# Designing a minibinder for a ricin-type beta-trefoil lectin

The target is a ricin-type beta-trefoil lectin protein from Actinoplanes.

Target sequence: MNSWSKLRKWAAMTVIATIAVLVQPPQAAQAAVRWRIENYYYAGRCADGNSGAGGQAYIWSCVRATNQYFYFEPIEGYWRMRNVKTGLCLGSNGTAGFSPIYNLPCDGNWATHWAMHLMTSSGGRDYYTIQPRYLPAFTNCFTPSGGTNGVGLFMDTCVSEPDYWTWYQV

Starting binder: MITFDQYMQLIVEKGLPPGHYYLFNPNASDEENKKEAEKIIKIARRNFKLVGLSKEDQEYLIKELKEYWEEARKKK

Predicted starting complex, target first:
């Protein structure tokens, strides 16, 4: 066998990998589904990334604004939450309580990789905790520091219902 | 056999709610964890059907979830 037939096998495998990528671009190109992330305990408050690059994410009254909309992207068995307005991902590297959630670049860093563990279902909605990839389960959960507009999002000890979130299409 | 990553891509393509079903709360009793696992398996089966998995792939993923919970319970 000569080098040309190796190149054709490589091209065919590349085409297969490209086809797998092309089969996935409709999902990427679309971006399709945009999600709002609403707190269970503080009903009517949504995760908000309008603080921009390096800023802390926060909660705000749920409104029709792209800074409250997220794409959920599969990555290495986890999820990234990419903000529709800014293109940035929710992330943290903290291990201590009250570790802030920031708007970070959506890269391969585990800081932006989340396990969203289904906890229960009630009233037609599913409720999840959002936990970091890099810590054991139930070490830290997404939580707001309170229920008023503009309070920051943190990772803090997983305790109860302020740690629960639901998401729905927008 | 389907992987969970492949399943996640199907969830995205179908516009279904993202998430994980590998729940084990180490701070809850074994009885509470068992009750919640039964509820979560029902939700997982619904979503496996909605993304169009074969019966074989559905049962494979359910088996993987049950094995995860047995391992997590033993480590508690």
């Amino acid at each position: 066998m000569n080098s040309w037939s190796k190149l054709r096998k490589w091209a065919a495998m590349t085409v297969i990998a490209t086809i797998a990528v092309l089969v996935q671009p409709p999902q990427a190109a679309q971006a399709a589904v945009r999600w709002r992330i609403e707190n269970y305990y503080y009903a009517g408050r949504c995760a908000d990334g309008n603080s921009g690059a390096g800023g802390q994410a926060y909660i705000w009254s749920c409104v029709r604004a792209t800074n409250q909309y997220f794409y959920f992207e599969p990555i290495e068995g986890y999820w990234r939450m990419r903000n529709v307005k800014t293109g940035l991902c929710l992330g943290s590297n903290g291990t201590a309580g009250f570790s802030p959630i920031y708007n970070l670049p959506c890269d391969g860093n585990w800081a932006t990789h989340w396990a969203m563990h289904l906890m229960t279902s009630s009233g037609g909605r599913d409720y999840y905790t959002i936990q970091p990839r890099y810590l054991p389960a139930f070490t830290n959960c997404f939580t707001p520091s309170g229920g008023t507009n503009g309070v920051g999002l943190f990772m803090d000890t997983c305790v109860s219902e302020p740690d629960y979130w639901t998401w729905y299409q927008v | 056999m389907i992987t969970f990553d492949q399943y996640m891509q199907l969830i995205v393509e179908k516009g279904l709610p993202p998430g994980h079903y590998y729940l084990f709360n180490p701070n809850a009793s074994d009885e509470e964890n068992k009750k919640e696992a039964e509820k979560i398996i029902k939700i997982a089966r619904r979503n496996f059907k909605l993304v169009g998995l074969s019966k074989e792939d559905q049962e494979y993923l359910i088996k993987e979830l049950k094995e995860y919970w047995e391992e997590a319970r033993k480590k508690k």

All structures here are computer models, and every binding outcome is predicted from them, not measured.

## 1. E13H+L23F

What does E13H+L23F do to the starting binder?

Predicted affinity falls. In the binder's loop, F23 keeps leucine's contacts with target H117 and F138 and adds A137, while position 13 stays marginal. However, the binder shifts, and its V12 leaves target P74. Neither swap can be blamed alone, and the starting binder remains the working design.

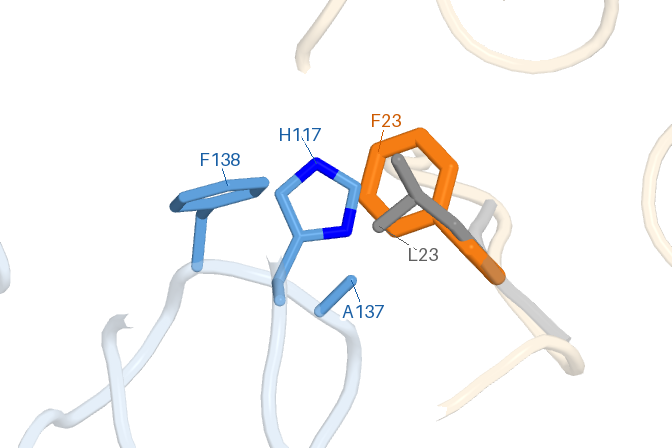
L23F near target H117, A137 and F138, with the old binder overlaid on the new pose (old side chain gray, new orange, target blue). Throughout, dashed lines are the polar contacts of just the one model drawn; the text goes by what most predictions agree on, which may be fewer bonds.

## 2. P17A

How does the loop swap P17A fare?

It brings a predicted loss. Proline rests against target W35, whereas alanine only grazes W35 and W167, and the pose moves. Alanine is probably too small to cover this aromatic surface.

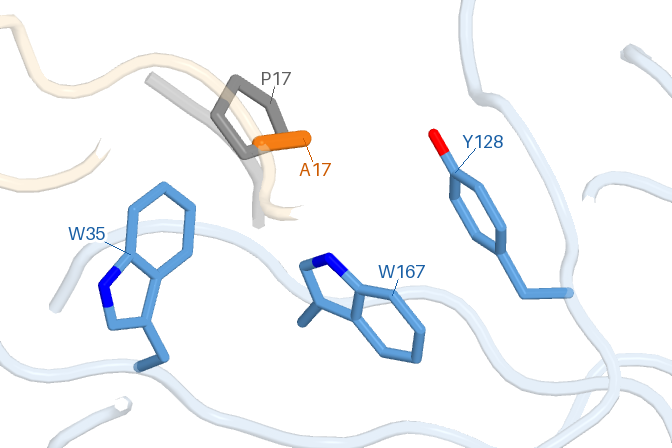
P17A beside target W35, Y128 and W167.

## 3. M8Q+P18N

What follows from M8Q+P18N?

Predicted affinity falls sharply. In the working design, M8 in helix 1 lies against target P74, G77, Y78 and W79, and loop residue P18 against target W35, F72 and W79. The variant cannot be placed reliably. Polar amides plausibly suit these largely hydrophobic patches poorly, though their separate effects are unknown.

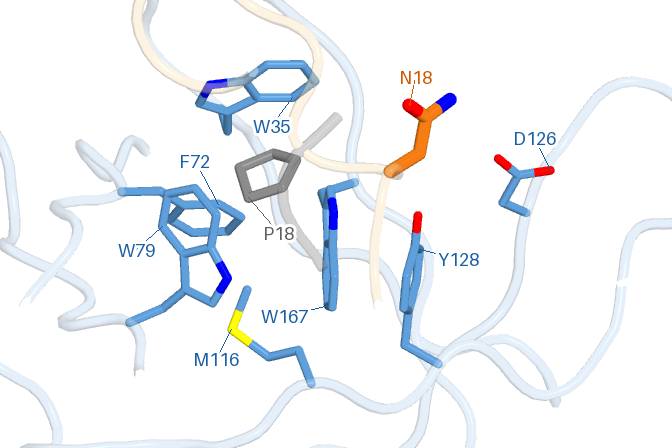
P18N overlaid on the earlier pose, among target W35, F72, W79 and W167.

## 4. G15M+P18V+G19L

How does the loop respond to G15M+P18V+G19L?

The combination is predicted to be severely damaging. The backbones of binder G15, P18 and G19 originally hydrogen-bond to target Q169, W167 and W79, respectively; the variant has no dependable pose. Glycine permits unusual backbone angles and proline restricts them, so replacing all three may distort the loop.

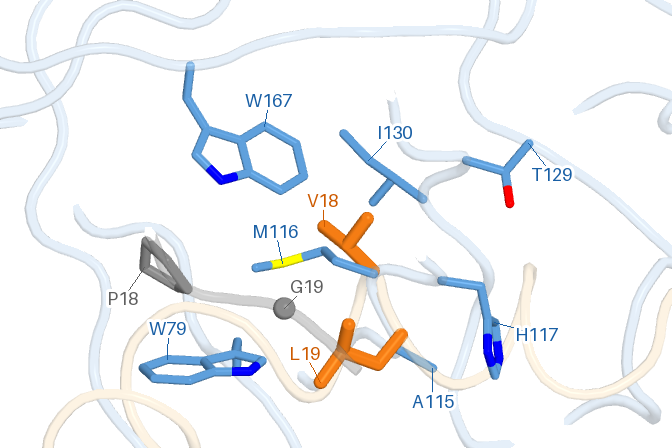
P18V and G19L overlaid on the earlier pose, near target W79, M116 and W167.

## 5. H20Y

What happens with H20Y alone?

The result is a large predicted loss, with the binding pose left uncertain. Binder H20 hydrogen-bonds to the backbone of target G77, nestles against Y78, A115 and M116, and pairs backbone to backbone with M116. While position 20 occupies this site, tyrosine may be too long to reproduce histidine's fit.

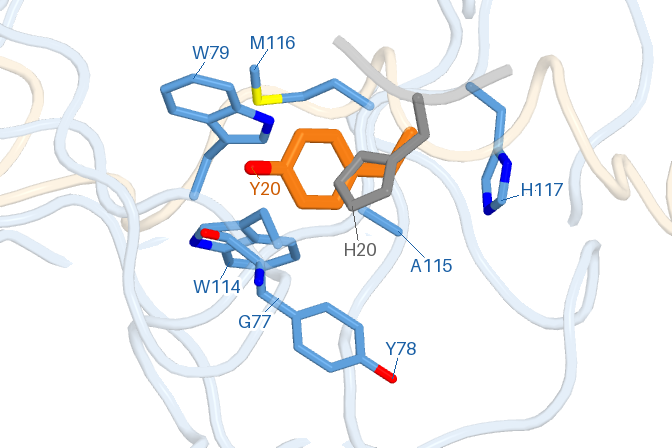
H20Y overlaid on the earlier pose, by target G77, Y78, A115 and M116.

## 6. D5L+Y21F+F24W

Where does D5L+Y21F+F24W take the design?

Predicted affinity drops. D5 in helix 1 contacts target E76 and hydrogen-bonds to the G77 backbone, which leucine's side chain cannot do. Binder positions 21 and 24 make little or no contact before or after, so the missing bond is a likely cause, though it is not isolated.

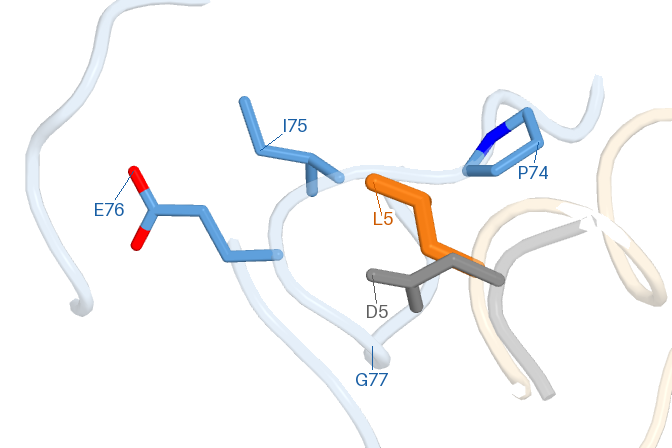
D5L beside target P74, I75, E76 and G77.

## 7. P18V+N25E

What is the effect of P18V+N25E?

Predicted affinity falls steeply, and no trustworthy pose emerges. The swaps remove both the proline seated among target W35, F72 and W79 and the asparagine resting on target F138. Every variant lacking binder P18 fares badly, suggesting that its ring matters, although each carries other swaps.

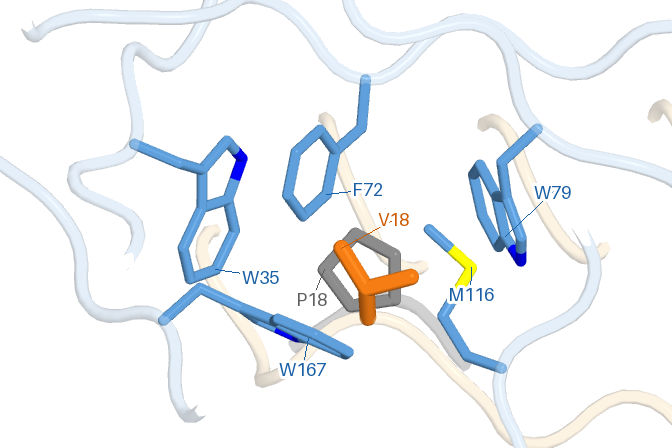
P18V among target W35, F72, W79 and W167.

## 8. Y21H+E36D+R46E

How does Y21H+E36D+R46E compare with the working design?

It yields a predicted gain and becomes the working design. Binder Y21 has no lasting contact, but in the shifted pose H21 takes over much of H20's role, touching target A115 and hydrogen-bonding with G77, M116 and H117. In helix 2, D36 only brushes target H117, and R46E gives up a salt bridge to target D126. The new histidine may drive the gain, but the round does not separate the swaps.

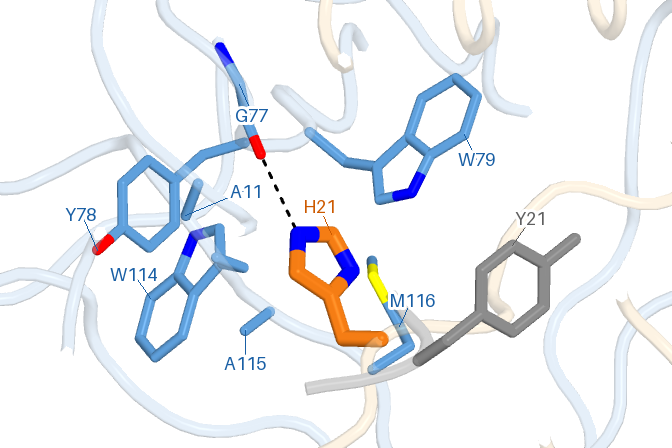
Y21H near target G77, A115 and M116, with the old binder overlaid on the new pose.

## 9. H20P

With H21 in place, what does H20P do?

Predicted affinity rises, and the swap is kept. The displaced H20 only skims target M116 and Y128, whereas proline sits against Y128. Binder H21 also exchanges its bond to target H117 for another to the M116 backbone. Proline's ring suits aromatic surfaces and may steady the loop.

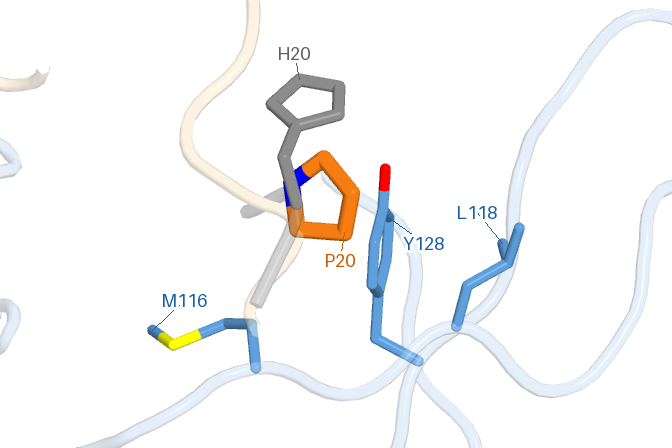
H20P beside target M116, L118 and Y128.

## 10. Y22L+F24Y

What comes of Y22L+F24Y in the loop?

The pair is predicted to be advantageous and is carried forward. L22 loses tyrosine's contact with target H117, and position 24 still just grazes target A137 and F138. Binder P20 gains contact with target L118, but binder Q9 and L23 lose interactions. These contacts do not explain the improvement.

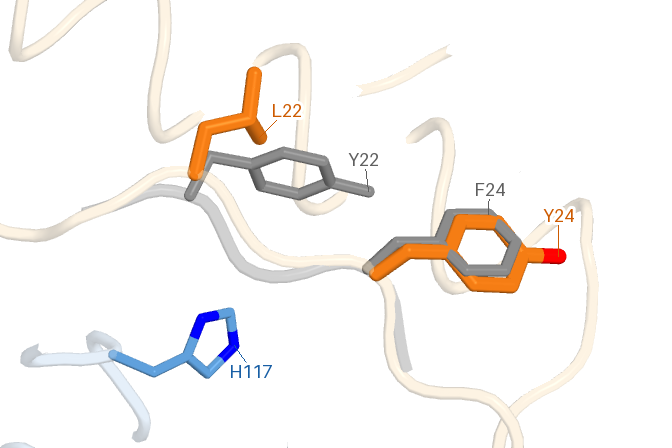
F24Y and Y22L with target H117.

## 11. A44I+Y68K

How does A44I+Y68K, in helices 2 and 3, turn out?

A predicted gain follows, and both swaps join the working design. Neither position steadily touches the target before or after. Elsewhere, binder D5 adds a hydrogen bond to the backbone of target I75 and binder Q9 returns to target P74, while contacts with target L118 are lost. The effect is presumably indirect, perhaps through how the helices settle together.

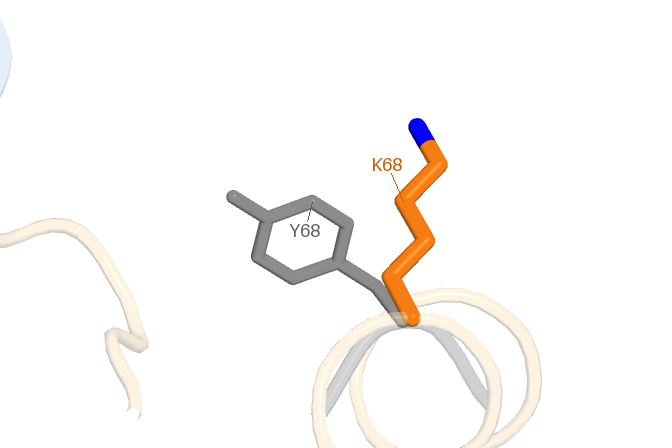
Y68K, with no target residue close enough to draw.

## 12. K39W

What does K39W in helix 2 change?

Predicted affinity holds about level, so K39 stays. Lysine scarcely reaches target L118 and M119, while tryptophan lies against both and T120. Covering more surface here brings no evident benefit.

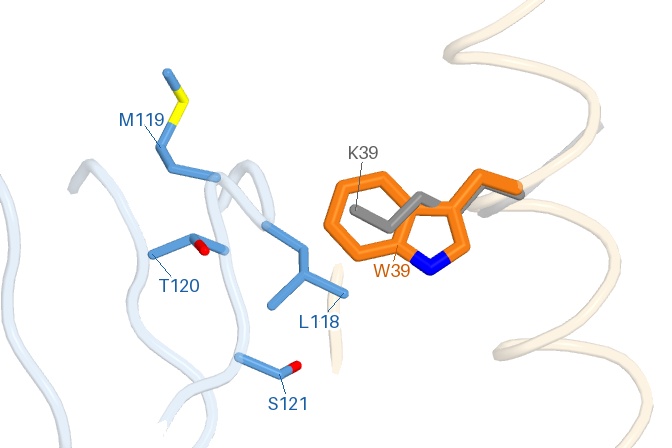
K39W beside target L118, M119, T120 and S121.

## 13. N25D

How does the loop take N25D?

The swap is predicted to be tolerated, without a gain, and is not adopted. Both residues rest on target F138. Their similar shapes suggest that this contact depends little on charge.

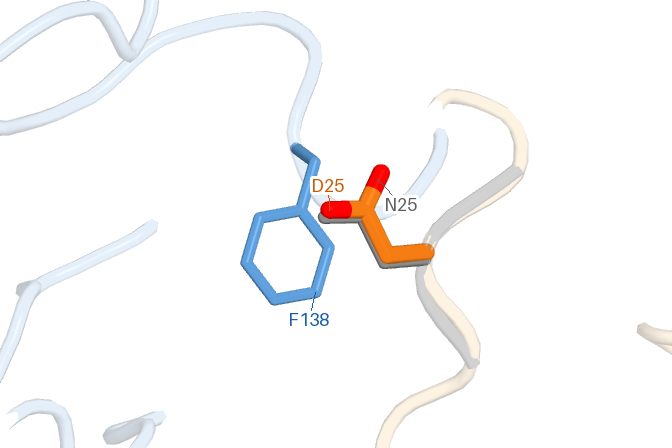
N25D next to target F138.

## 14. P17M

What results from P17M?

Predicted affinity is essentially unchanged, and P17 remains. Methionine keeps the contact with target W35 and reaches Y128 and W167, while binder D36 loses a hydrogen bond to target H117. Set beside P17A, this suggests that position 17 needs enough nonpolar bulk more than proline's rigidity.

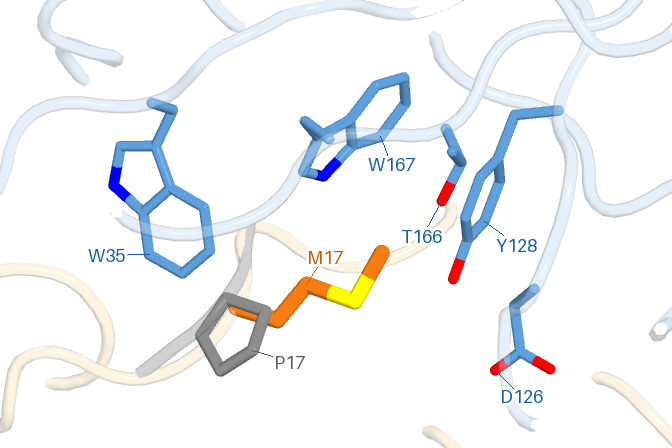
P17M near target W35, Y128 and W167, with the old binder overlaid on the new pose.

## 15. L23I

How does L23I compare?

There is little predicted difference, so the working design keeps leucine. Isoleucine retains target H117 and F138 but lets go of A115 and A137. The retained pair may be what matters most for a hydrophobic residue here.

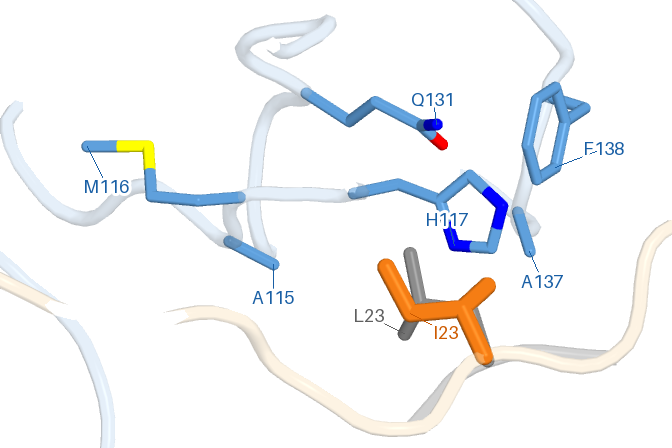
L23I among target A115, H117, A137 and F138.

## 16. M8G+L16V+Y24R

What does M8G+L16V+Y24R produce?

It produces a predicted loss and is set aside. Glycine strips away most of M8's packing against target P74, G77, Y78 and W79, while binder positions 16 and 24 remain peripheral. Hydrogen bonds from binder D5 to target I75 and binder G19 to target W79 also disappear. Losing methionine is the likeliest cause, though it is not tested alone.

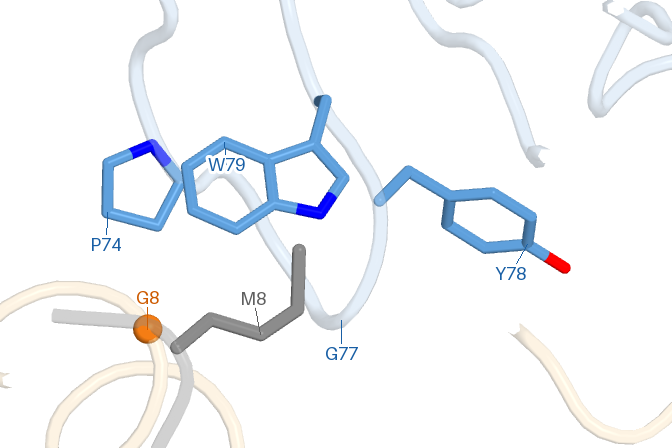
M8G beside target P74, G77, Y78 and W79.

## The resulting design

The best design comes from round 11 and carries H20P+Y21H+Y22L+F24Y+E36D+A44I+R46E+Y68K. It shows a large predicted gain over the start, with a confidently modeled interface.

Final binder: MITFDQYMQLIVEKGLPPGPHLLYNPNASDEENKKDAEKIIKIIRENFKLVGLSKEDQEYLIKELKEKWEEARKKK

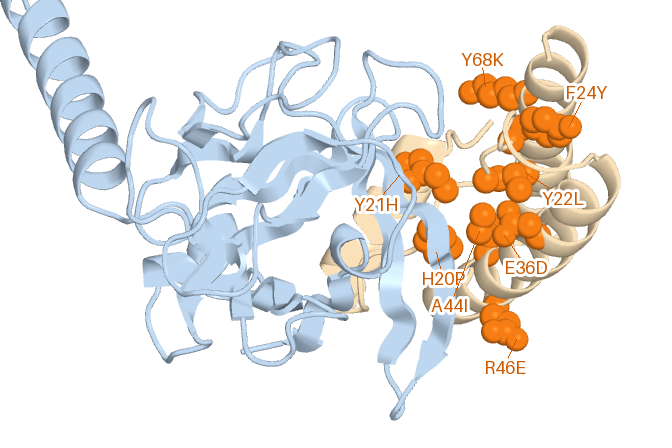
The final complex, with the target pale blue, the binder pale orange and side chains that differ from the start as orange spheres.

## What this target wants

The predictions favor an interface carried by helix 1 and the following loop. On the helix, they favor a hydrogen-bonding aspartate at position 5 for the target's I75–G77 backbone, and hydrophobic M8, I11 and V12 over the patch around target P74 and W79.

In the loop, they favor G15 and G19 for backbone hydrogen bonds, proline or methionine at 17, and P18 among target W35, F72, W79 and W167. A histidine should meet the backbones of target G77 and M116, preferably from position 21, with binder P20 against target Y128. Leucine or isoleucine at 23 and asparagine or aspartate at 25 cover target F138.

The predictions disfavor alanine at 17 and tyrosine in place of the anchoring histidine. Combined swaps also warn against replacing binder D5, M8, P18 or the loop glycines. Extra contact alone, as with W39, does not ensure a predicted gain.